# Mutating a minibinder against a DUF4276 family protein

The target is a bacterial DUF4276 family protein.

Target sequence: MKLVFLLEEQSMKYFLDGLLPRILPEEIQFITIPHEGKSDLQKSLTSKLQGWNEPDVKFVVVQDQDSNDCRELKEKMLELCKKSKKEVLVRIACHELEAWYFGDMNVLSKAYGVDLSAAKRKRKYQVPDAIMNPKAELKRLLPEHQQISGARKIAPIIDIENNSSVSFQVFVNGVKRFADSGSINVT

Starting minibinder: MSRRRRLSRRQRERLRQARRELRRALRGFSGSIAERTERQFQRFIDSAERSDDPERIIQTLQAIIANI

Predicted complex (target, then binder):
Amino acid sequence: MKLVFLLEEQSMKYFLDGLLPRILPEEIQFITIPHEGKSDLQKSLTSKLQGWNEPDVKFVVVQDQDSNDCRELKEKMLELCKKSKKEVLVRIACHELEAWYFGDMNVLSKAYGVDLSAAKRKRKYQVPDAIMNPKAELKRLLPEHQQISGARKIAPIIDIENNSSVSFQVFVNGVKRFADSGSINVT
Amino acid sequence: MSRRRRLSRRQRERLRQARRELRRALRGFSGSIAERTERQFQRFIDSAERSDDPERIIQTLQAIIANI
């Protein structure tokens, strides 16, 4: 069985390339396909799904929420997937990857060689998903951080089990359950 | 105390609904992960009650729940 991840941008691709081997069983293959933003993903989604002829393939579509209503956006994305009759999981990302990084501030210290122990005690970092602009906040703490190179550094070592981001835990659990349901139910 | 009066009735209802939806979904998680996730989600809800921009936090909560 193979999982195909259809992603809005390259930073998520590099993060998932490092994360997915750590959460998926070895027998489950995956590929990650980035797009050039929301419009490119939405315009290509139906044709990619309909034209995908491999057997035993499941799809995970990850779209960032802008100012849109999350339910309306999810319904739109599900409608784009419907005609293909493929097995698809749609995820609406409510935060940038940097919110997930704030769920494990020790990983930031490891990846960048910077002592963040004083910052880690601050109240605002105790609730990573509540940080108003996590990308800007991370760049302020770590000016060297770049979205793509940061994703490559962090994904292999970020704490999965103890990560305090609810958004991260929901994503990881959702992907793992989606991967398992096809394998178990088919047999 | 005065910060809790910033939440509208509809905002409070949306928070209660989000918590109920999360609790249902957490029944499928392994025990220690589910318990930790619920505690962290409660901290997230409490931060909305203290926030200068509670609507932004509620929208984030609703997006997390949509992924369940």
């Amino acid at each position: 069985m193979k999982l195909v991840f259809l992603l809005e941008e390259q930073s998520m691709k590099y993060f998932l390339d490092g994360l997915l081997p750590r959460i998926l069983p070895e027998e489950i293959q995956f590929i990650t396909i980035p797009h050039e933003g929301k419009s490119d993903l939405q315009k290509s989604l139906t044709s990619k799904l309909q034209g995908w002829n491999e057997p035993d393939v499941k799809f995970v579509v990850v779209q960032d929420q802008d100012s849109n209503d999350c339910r309306e956006l999810k319904e739109k994305m599900l409608e784009l997937c419907k005609k293909s009759k493929k097995e698809v999981l749609v995820r609406i990302a409510c935060h940038e990857l940097e919110a997930w990084y704030f769920g494990d501030m020790n990983v930031l210290s490891k990846a960048y060689g910077v002592d963040l122990s004083a910052a880690k005690r601050k109240r605002k970092y105790q609730v990573p998903d509540a940080i108003m602009n996590p990308k800007a906040e991370l760049k302020r703490l770590l000016p060297e951080h770049q979205q793509i190179s940061g994703a490559r550094k962090i994904a292999p070592i970020i704490d999965i089990e103890n990560n305090s981001s609810v958004s991260f835990q929901v994503f990881v659990n959702g992907v793992k359950r989606f991967a398992d349901s096809g394998s178990i139910n088919v047999t | 105390m005065s910060r809790r009066r910033r939440l509208s009735r509809r905002q409070r209802e949306r928070l209660r609904q989000a918590r109920r939806e999360l609790r249902r979904a957490l029944r499928g998680f392994s025990g220690s992960i589910a318990e930790r996730t619920e505690r962290q989600f409660q901290r997230f809800i409490d931060s909305a009650e203290r926030s200068d921009d509670p609507e932004r936090i509620i929208q984030t909560l609703q997006a997390i729940i949509a992924n369940i």

All structures and outcomes here come from computation, so "better" and "worse" reflect predicted interface scores and not measured affinities.

## Step 1: R56V

R56V, in the binder's third helix, is predicted to bind worse than the starting design. Arginine lies against the target's M132, and valine keeps that contact, so the loss may reflect the shorter reach or missing charged tip. The starting design remains the running best.

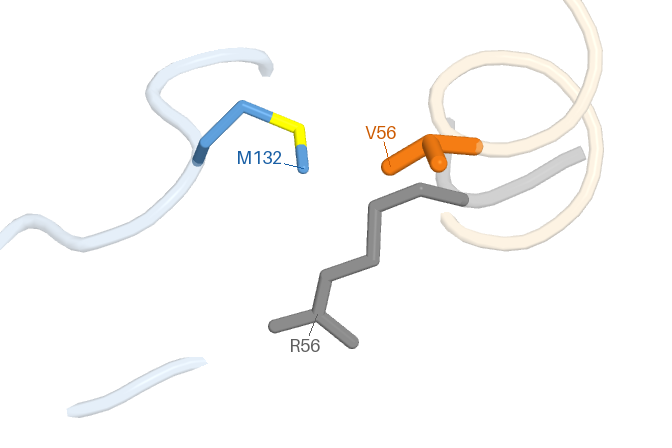
R56V beside target M132, with the old side chain in gray, the new one in orange and target residues in blue. In every panel, a dashed line is a polar contact in that particular model; some don't hold up in repeat predictions, and the text doesn't count them.

## Step 2: I64N

I64N leaves predicted binding about the same and is not kept. In the third helix, isoleucine rests against target C94, D129 and S167, whereas the similarly sized but polar asparagine meets V166 and S167. Elsewhere, binder F41 reaches target V170, I57 reaches A130, and R56 hydrogen-bonds to H95, perhaps offsetting the lost packing.

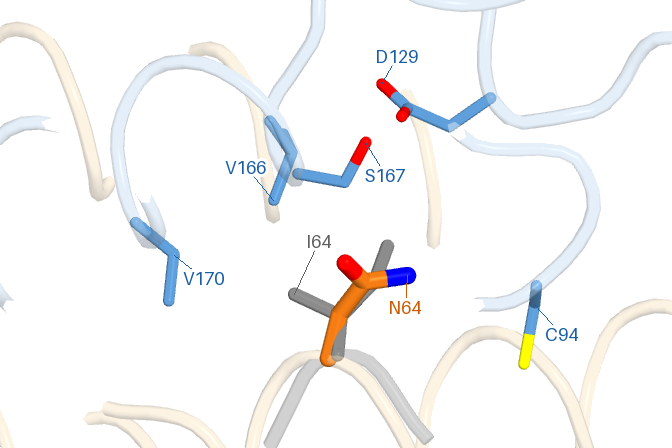
I64N with target C94, D129, V166, S167 and V170.

## Step 3: I64W

By the score, I64W is inferior to the running best. Tryptophan cannot be placed reliably in the model, so its contacts are unknown. Its double ring may be too bulky for the space isoleucine fills near target C94 and S167.

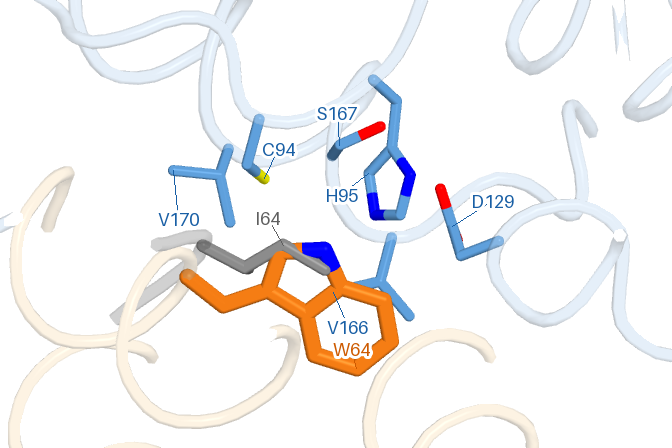
I64W with target C94, H95, D129, V166, S167 and V170.

## Step 4: I64P

I64P is predicted to impair binding severely. The model again gives no trustworthy arrangement to compare with isoleucine's. Proline lacks the amide hydrogen needed for helical hydrogen bonding, so it probably distorts the binder's third helix where it meets the target.

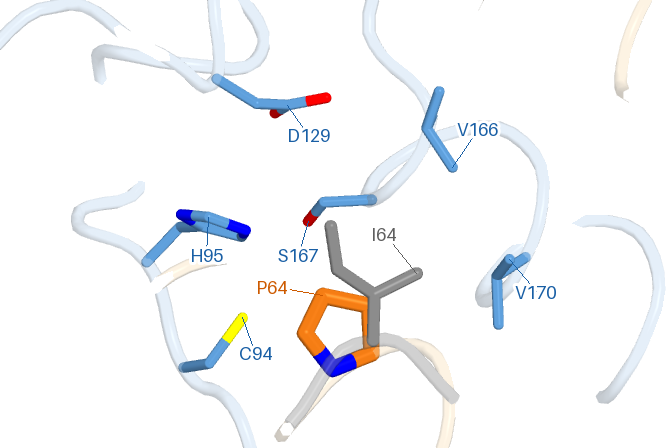
I64P with target C94, H95, D129, V166, S167 and V170.

## Step 5: F29L

With F29L, predicted binding hardly moves, and phenylalanine stays. This binder loop residue leans on target N173, and leucine touches both N173 and R177, suggesting that a ring is not essential. Meanwhile, binder R56 gains a hydrogen bond to the backbone of target M132, and R36 loses its bond to N162.

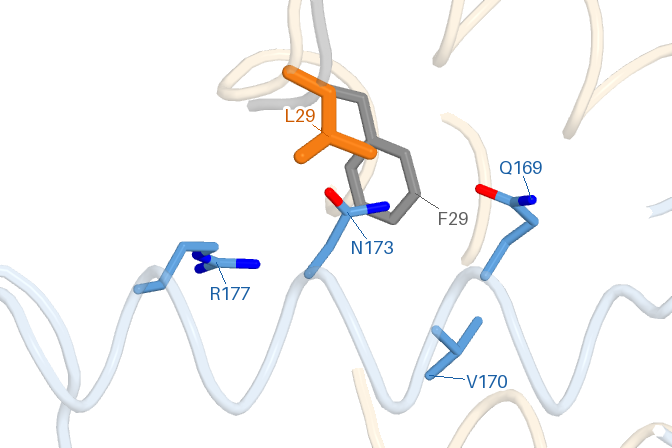
F29L with target Q169, V170, N173 and R177.

## Step 6: R36E

R36E is predicted to diminish binding. From the binder's second helix, arginine hydrogen-bonds to the backbone of target E161 and to N162, which it also lies against. Glutamate makes no lasting contact with the target, plausibly because it is shorter, cannot donate those bonds and brings negative charge near E161.

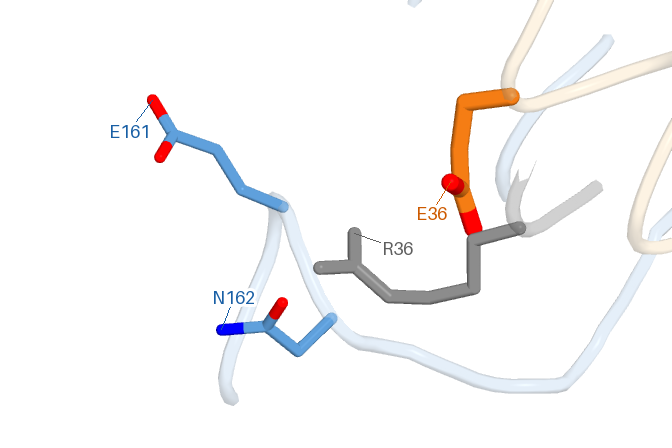
R36E with target E161 and N162.

## Step 7: R36A

R36A is also predicted to bind worse. Alanine only grazes target E161 and makes none of arginine's hydrogen bonds. Since a neutral replacement loses too, charge repulsion cannot be the whole story, and arginine's reach and donor groups probably matter. R36 is retained.

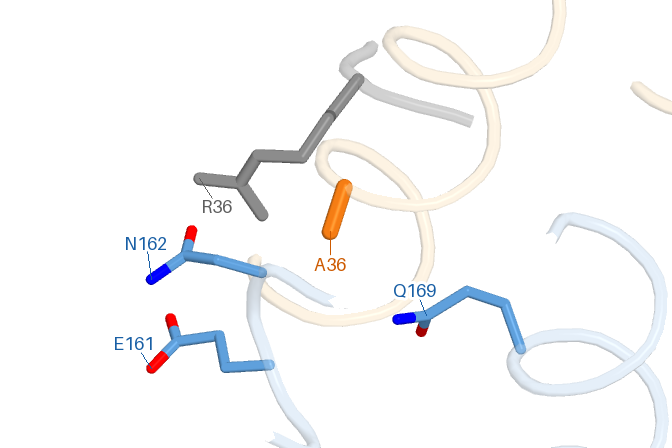
R36A with target E161, N162 and Q169.

## Step 8: R56I

R56I is inferior by the score. Like arginine, isoleucine touches target M132, though binder R36 loses its hydrogen bond to N162. Both branched hydrophobic replacements keep the M132 contact yet fall short, suggesting that a long, flexible, polar-tipped side chain suits this position better.

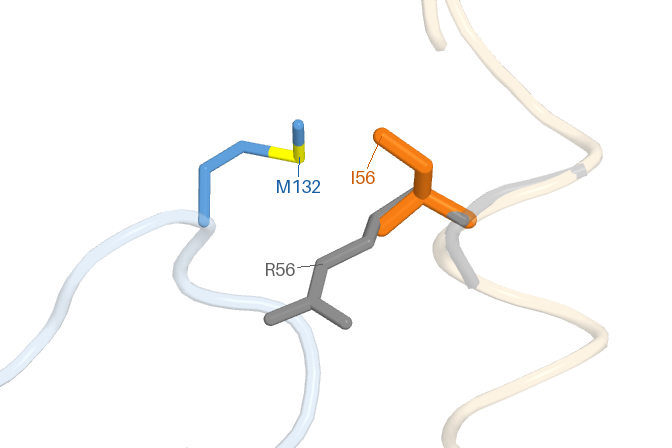
R56I beside target M132.

## Step 9: I68L

At the binder's last residue, I68L is predicted to impair binding. Both isomers sit against target V170, while binder F29 gains a contact with target R177 and I64 with V166. These contacts do not explain the decline, and the starting design is still the running best.

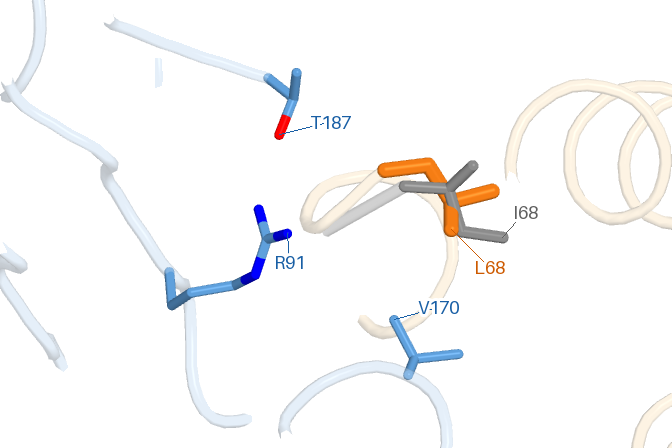
I68L with target R91, V170 and T187.

## Step 10: F44L

F44L is predicted to improve binding and becomes the running best. In the second helix, leucine covers the same target residues as phenylalanine: V127, D129 and A130. Binder I57 now reaches A130, and I64 trades D129 for V166. The smaller side chain may let the binder's helices settle more comfortably on this surface.

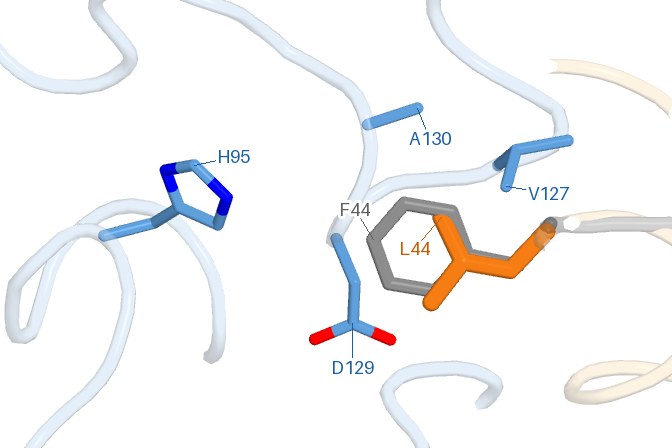
F44L with target H95, V127, D129 and A130.

## Step 11: I64Y

Added to F44L, I64Y is predicted to bind far worse. Isoleucine in this background contacts target V166, S167 and V170. Tyrosine gives up V170 but reaches C94 and D129, hydrogen-bonding to the latter. The contacts alone do not account for so large a drop, although, as with tryptophan, bulk may be the problem.

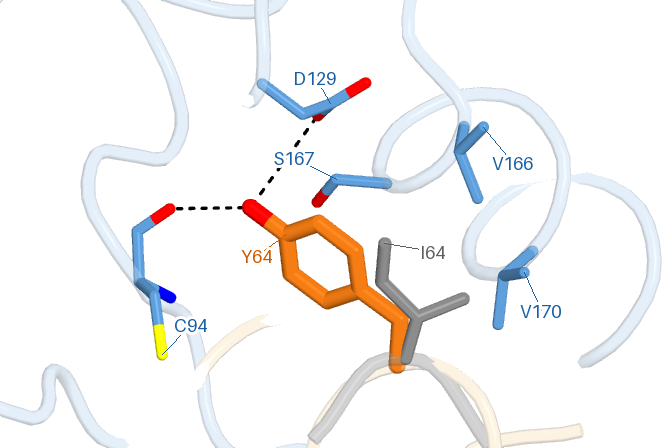
I64Y with target C94, D129, V166, S167 and V170.

## Step 12: Q59N

Q59N makes no real difference to predicted binding and is set aside. Glutamine in the third helix only brushes target Q65, and the shorter asparagine skims Q65 and C70. Such light contact suggests that neither amide contributes much.

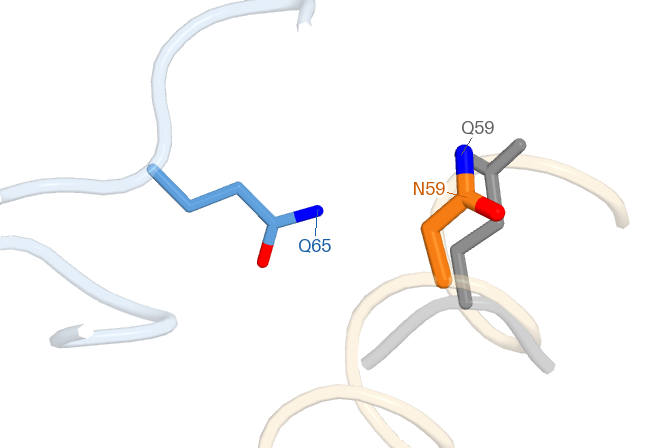
Q59N near target Q65.

## Step 13: Q40R

By the score, Q40R is level with the running best, so glutamine stays. Here in the second helix, glutamine rests on target S164. Arginine adds V166, Q169 and a hydrogen bond to the N163 backbone, but binder R36 loses its bond to the backbone of target E161. The gains and the loss may cancel.

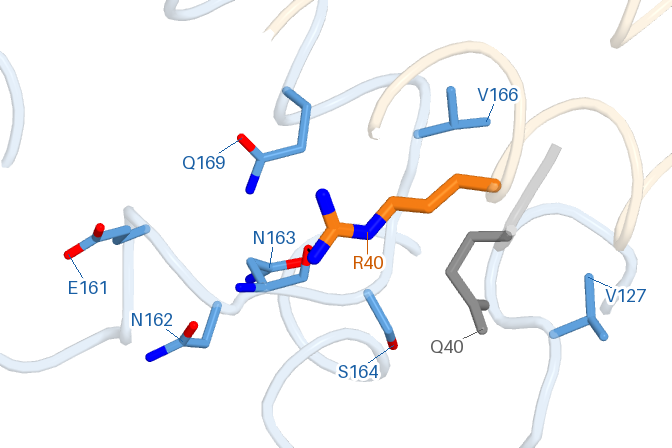
Q40R with target V127, E161, N162, N163, S164, V166 and Q169.

## Step 14: I64G

I64G is predicted to diminish binding, and isoleucine is retained. Glycine loses the packing against target V166 and S167 and scarcely reaches V170, although binder F41 moves into contact with V170. Removing the side chain probably leaves a gap and may loosen the helix.

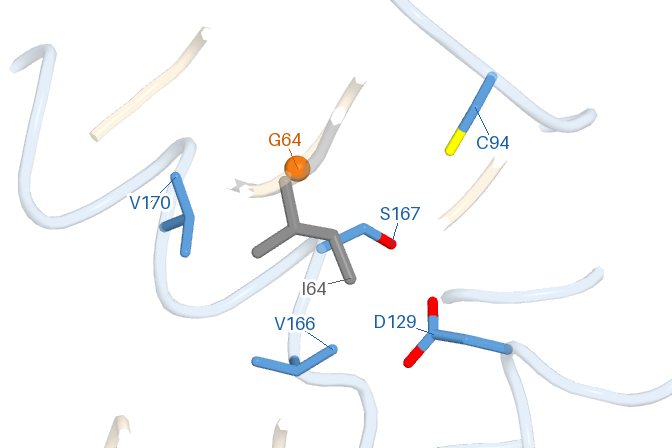
I64G with target C94, D129, V166, S167 and V170.

## Step 15: A66L

A66L is predicted to boost binding and joins F44L in the running best. Alanine, near the end of the third helix, contacts the target through a backbone hydrogen bond to K74. Leucine preserves this bond and extends onto target C70 and R71. Covering the cysteine and the arginine's nonpolar stem plausibly outweighs the packing lost between binder N67 and target I92.

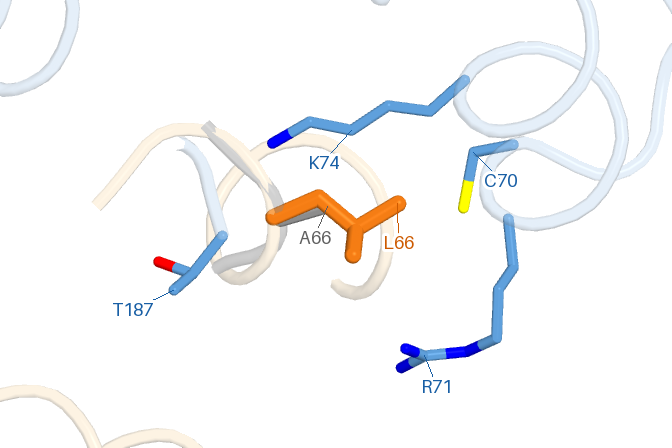
A66L with target C70, R71, K74 and T187.

## The final design

The best design overall is F44L+A66L. It is predicted to bind far better than the starting design, and its interface is modelled with confidence.

Final minibinder: MSRRRRLSRRQRERLRQARRELRRALRGFSGSIAERTERQFQRLIDSAERSDDPERIIQTLQAIILNI

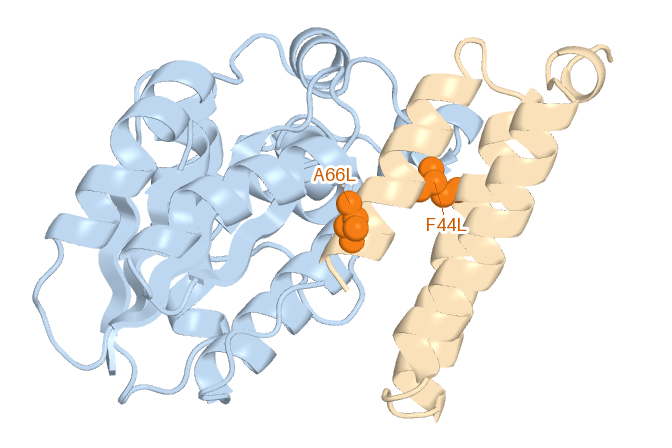
The final complex, with the target in pale blue, the binder in pale orange and the mutated side chains as orange spheres.

## What this target wants from a binder

The predictions favor medium-sized aliphatic side chains at the main packing sites: leucine at binder position 44 against target V127, D129 and A130, leucine at 66 against C70 and R71, and isoleucine at 68 against V170. Position 64, facing target V166 and S167, seems sensitive mainly to size and helix compatibility, since asparagine matches isoleucine in the starting background.

They also favor arginine at binder position 56, which in the final model lies against target M132 and hydrogen-bonds to the I131 backbone. Arginine is preferred at 36 too, although its early bonds to target E161 and N162 are not among the final contacts. Binder Q40, R43 and N67 hydrogen-bond to the target's backbone, while I57, T60 and A63 add packing. Of these, only Q40 is varied, and it tolerates arginine, just as 29 tolerates leucine and 59 asparagine.

The predictions argue against tryptophan, tyrosine, proline or glycine at 64, valine or isoleucine at 56, glutamate or alanine at 36, and leucine at 68. They reward a side chain that fits its site, and extra contacts alone do not ensure a gain.